The target was Protection of telomeres protein 1c (POT1C) from Arabidopsis thaliana: MAKKRDSPKLIKIKDAIKLINQEVSLIGIVLEQREPKQCRNNDWICTLRIIDDTYPSPGLTVNVYSRTLEQLPQIKNHDDMILFTRIKMQTFDSGKRVNAACSRWVSSFALFEGEDLILHADEDTSAVFVWDGTDAPPASILAK

The starting antibody Fv, numbered sequentially along each chain, was: VH: QLQLQESGPGLVKPSETLSLTCTVSGGSISSSSYYWGWIRQPPGKGLEWIGEIYTSGSTYYNPSLKSRVTISVDTSKNQFSLKLSSVTAADTAVYYCARETTYDEWSGDYYFDYWGQGTLVTVSS VL: SYVLTQPPSVSVAPGQTARITCGGNNIGYKSVHWYQQPPGQAPVVVVYYDEDRPSGIPERFSGSNSGNTATLTISRVEAGDEAVYYCQVWDSSSDHYVFGGGTKLTVL

All structures and changes in binding described here were predicted, and none was measured.

Step 1, VH T102V + G108H in CDR-H3, ranked worse than the starting design. VH position 102 lost its marginal contact with target F92, and position 108 exchanged a backbone hydrogen bond to target R40 for packing against C39. Hydrogen bonds to target Q90 and R97 also disappeared, and new polar contacts with R40 and N42 apparently did not compensate.

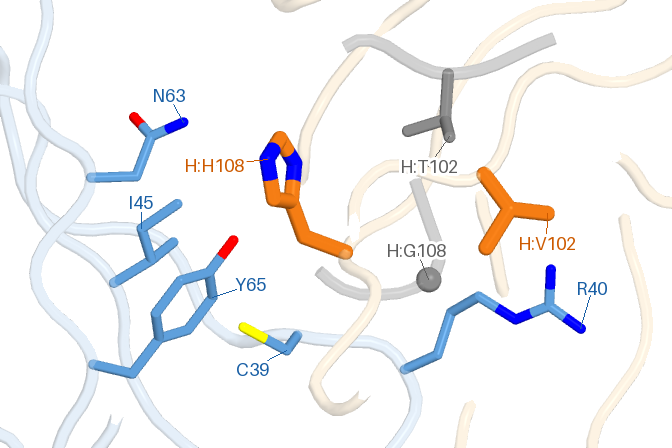
VH T102V + G108H near target C39, R40 and Y65, with old side chains in gray, new ones in orange and target residues in blue. Dashes in these pictures mark polar contacts in a single prediction; only those that persist from model to model count as bonds in the text.

Step 2 combined VH G108H + VL H33Y and left the ranking essentially unchanged. The new histidine lay against target N41 instead of bonding to R40, although VH E100 gained a salt bridge to that arginine. VL position 33, in CDR-L1, made no lasting target contact with either side chain.

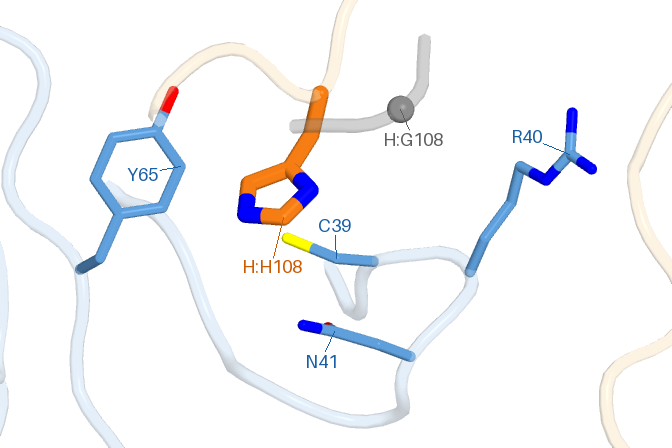
VH G108H beside target C39, R40 and N41.

Tested alone in step 3, VH G108H ranked level with the starting design, which remained the incumbent. Histidine kept the backbone hydrogen bond to target R40 and added packing there, while VH W106 and S107 lost packing against target W105 and Y65, respectively. This tolerance suggested that the decline in step 1 involved VH T102V, alone or in combination.

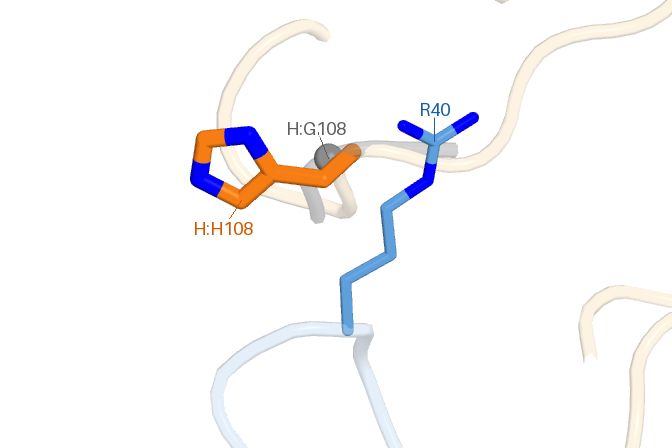
VH G108H next to target R40.

With VH S107T + G108Y in step 4, the modelled interface deteriorated. Threonine preserved serine's contacts with target Y65, whereas tyrosine rested against target R40 and N41 without glycine's backbone hydrogen bond. Contacts were gained elsewhere, so the cause was unclear; two enlarged neighbours may have strained the loop.

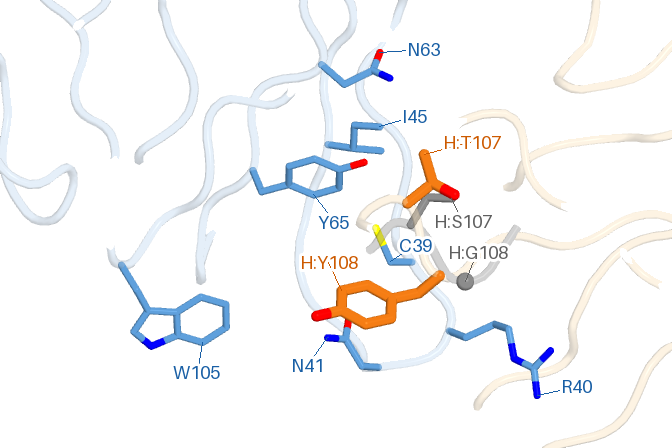
VH S107T + G108Y among target R40, N41 and Y65.

Step 5, VH T102R + G108H + Y111W, ranked slightly higher and became the incumbent. Of these CDR-H3 residues, only H108 steadily engaged the target, bonding backbone to backbone with R40 and adding a hydrogen bond and packing at N41. Salt bridges formed from VH E100 and E105 to target R40 and K88, respectively, while hydrogen bonds to target N99 and R97 were lost. The small gain could not be assigned to one replacement.

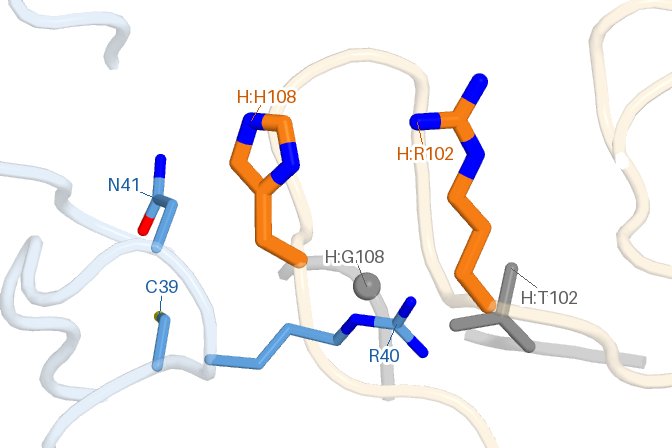
VH T102R + G108H with target C39, R40 and N41.

In step 6, VH G27D + Y103F + H108G outperformed the incumbent in silico and was carried forward. Phenylalanine packed against target F92 as tyrosine had, suggesting that this contact needed no hydroxyl. The restored glycine gave up target N41 but kept the backbone bond to R40, and neighbouring VH D109 gained contacts with target C39 and R40. VH position 27, in CDR-H1, had no stable target contact before or after. Which replacement mattered was unresolved.

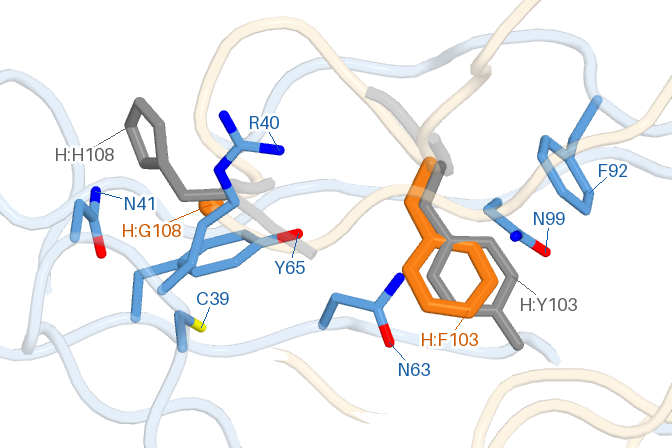
VH Y103F + H108G with target R40, N41, F92 and N99.

Step 7 introduced VH W106Y in CDR-H3, with no appreciable change in rank. Tyrosine covered target Y65, S103 and W105, as tryptophan had, and also reached A101. A smaller aromatic ring thus seemed sufficient for this patch, but the incumbent was kept.

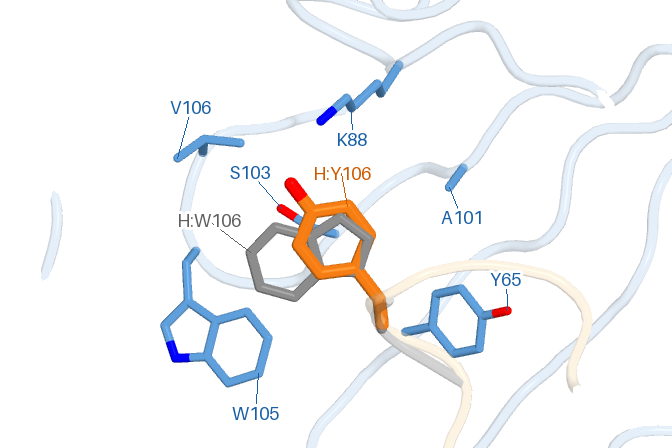
VH W106Y against target Y65, A101, S103 and W105.

VH T55H + R102T + D109Y, in step 8, was about as likely to bind as the incumbent, by the model. Tyrosine retained aspartate's packing against target C39, added K37, and bonded to the backbone of Q38 instead of R40. VH position 55, in CDR-H2, still made no steady contact, and position 102 only grazed target F92. VH W111 and VL Y48 lost their packing against that phenylalanine, possibly offsetting the gains.

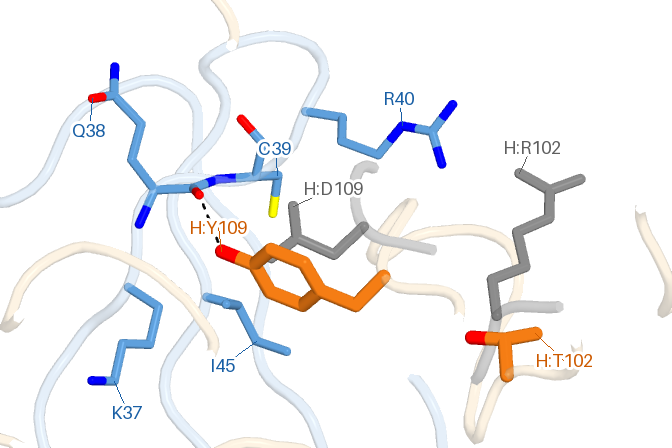
VH R102T + D109Y near target K37, Q38, C39 and R40.

Step 9 paired VH R102T + VL E51Y, ranked slightly better and supplied the next incumbent. In CDR-L2, a salt bridge to target R34 gave way to a hydrogen bond from tyrosine, with packing preserved. Tyrosine can lie along an arginine without bringing negative charge near target E32, as the glutamate had in the starting design. VH position 102 stayed peripheral, but CDR-H3 recovered hydrogen bonds to target N99, Q90 and Y65 while losing salt bridges to R40 and K88. Either replacement could have contributed.

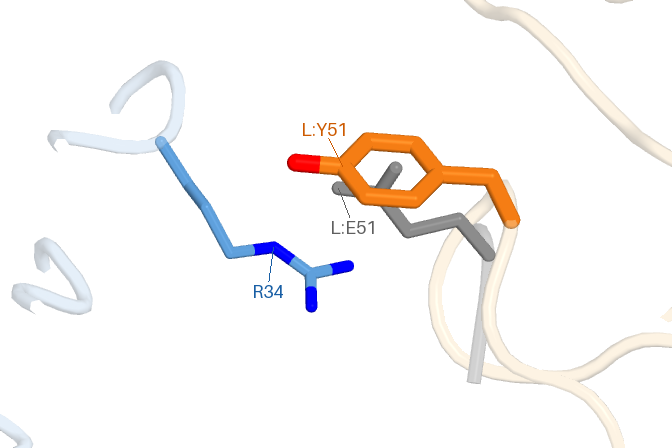
VL E51Y beside target R34.

The ranking held steady in step 10, with VH T55H + S107A + VL Y51E. Alanine kept serine's packing against target Y65, added C39, and made its backbone hydrogen bond to R40 instead of Y65. The glutamate regained its salt bridge to target R34 but sat close to the like charge of E32. VH H55 formed no persistent contact, and none of these replacements was retained.

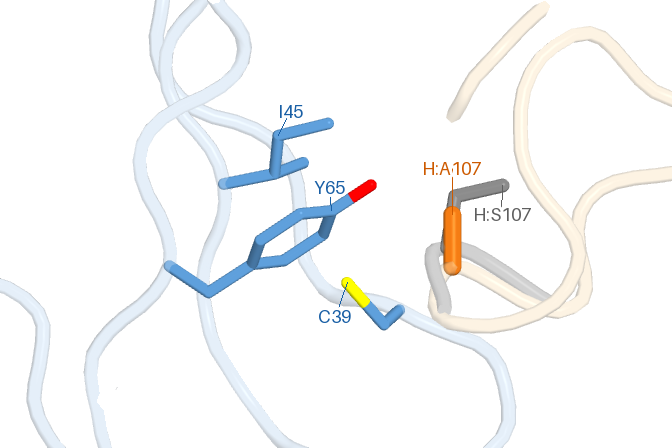
VH S107A among target C39, I45 and Y65.

Step 11, VH D27G + W106F + VL Y51E, performed on a par with the incumbent in silico. Phenylalanine maintained packing against target Y65 and S103 and traded W105 for A101, consistent with a patch that accepted different aromatic rings. The glutamate again met both target R34 and E32, while VH position 27 remained unengaged.

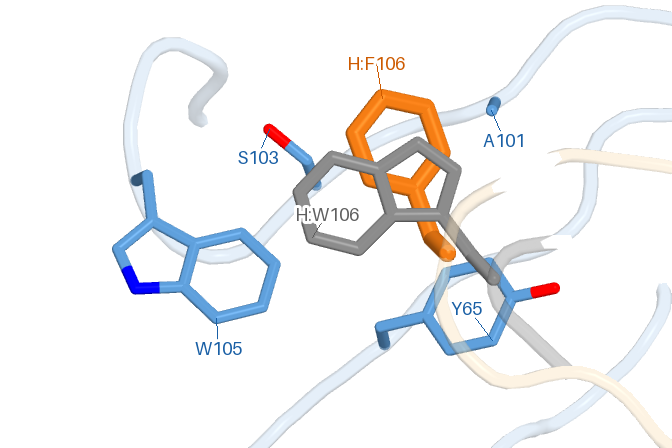
VH W106F against target Y65, A101, S103 and W105.

In step 12, VH D27G + D109Y + VL Y51E ranked neither clearly higher nor lower. VH D109 had no stable target contact in this incumbent, whereas tyrosine packed against target K37, Q38, C39 and I45 and bonded to the Q38 backbone. The glutamate restored the salt bridge to target R34, and VH G27 made no lasting contact. The contacts did not explain why the extra packing brought no gain.

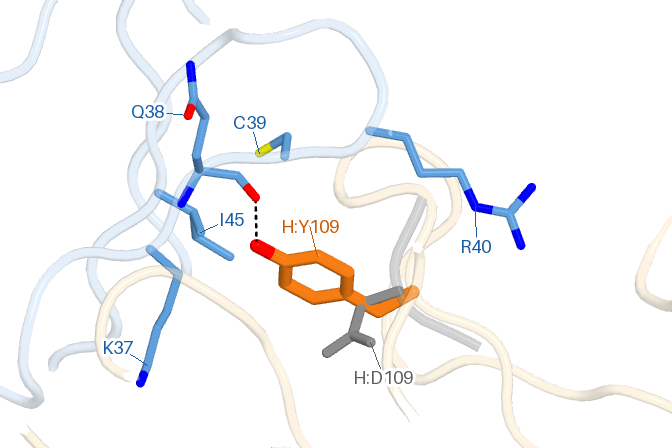
VH D109Y alongside target K37, Q38, C39 and I45.

Step 13 applied VH T55H + W106Y + VL Y51E and roughly tied with the incumbent. At VH position 106, tyrosine kept target Y65 and S103 and exchanged W105 for A101, much as phenylalanine had. VL E51 replaced the hydrogen bond to target R34 with a salt bridge, and VH H55 again found no steady partner.

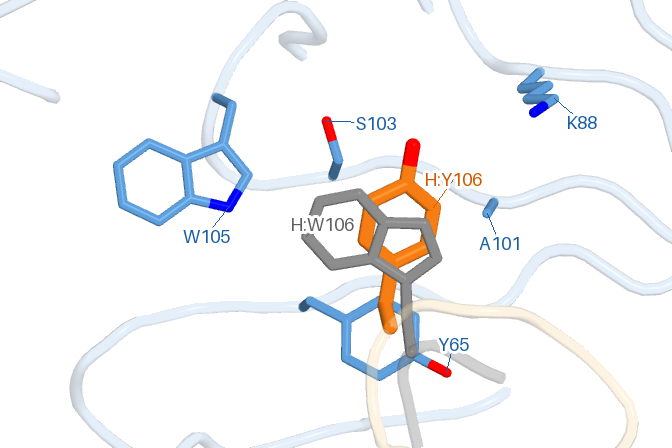
VH W106Y near target Y65, A101, S103 and W105.

Step 14, VH D27G + W111Y + VL Y51E, underperformed in silico. Neither VH position had a stable target contact before or after, and the glutamate again paired with target R34 near E32. VH W106 lost packing against target S103, while VH S107 gained a backbone bond to target R40. Because the other two replacements had been tolerated together in steps 11 and 12, VH W111Y was the likeliest cause. Tryptophan may have supported the shape of CDR-H3, although the contacts did not establish this.

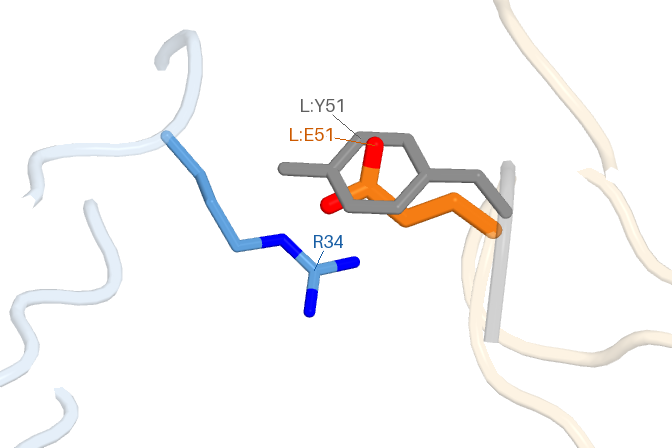
VL Y51E next to target R34.

The best design was the incumbent from step 9, carrying VH G27D + Y103F + Y111W + VL E51Y. It ranked far better than the starting design, and its interface was predicted with confidence. Its sequence was: VH: QLQLQESGPGLVKPSETLSLTCTVSGDSISSSSYYWGWIRQPPGKGLEWIGEIYTSGSTYYNPSLKSRVTISVDTSKNQFSLKLSSVTAADTAVYYCARETTFDEWSGDYWFDYWGQGTLVTVSS VL: SYVLTQPPSVSVAPGQTARITCGGNNIGYKSVHWYQQPPGQAPVVVVYYDYDRPSGIPERFSGSNSGNTATLTISRVEAGDEAVYYCQVWDSSSDHYVFGGGTKLTVL

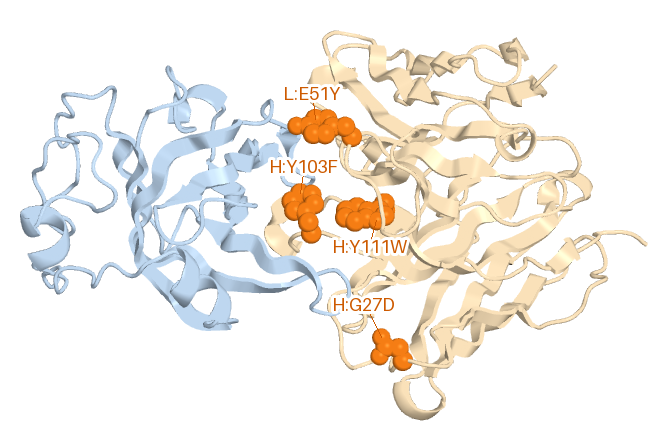
The final complex, with the target in pale blue, the binder in pale orange and the side chains of VH G27D + Y103F + Y111W + VL E51Y as orange spheres.

Overall, the predictions favored a binder that met the target's basic residues with acidic and aromatic side chains. VH E52, VL W90 and VL Y97 engaged target R40, VL D50 paired with target K37, and VL Y49, Y51 and D52 surrounded target R34. The CDR-L1 backbone bonded to target K37 and Q38, and VL Y29 packed against target W44. Of these binder positions only VL 51 was varied, and it accepted glutamate as well as tyrosine.

In CDR-H3, the predictions favored phenylalanine at VH 103 against target I45, N63 and F92, the unchanged aspartate at VH 104 bonding to target Y65 and Q90, and an aromatic ring at VH 106 against target Y65 and S103. Serine or alanine suited VH 107, glycine or histidine suited VH 108 beside target R40, and tryptophan appeared preferable at VH 111 despite lacking a steady contact in the final complex. The replacements to avoid, each seen to rank lower only in combination, were VH T102V + G108H, the bulkier pair VH S107T + G108Y, and probably VH W111Y.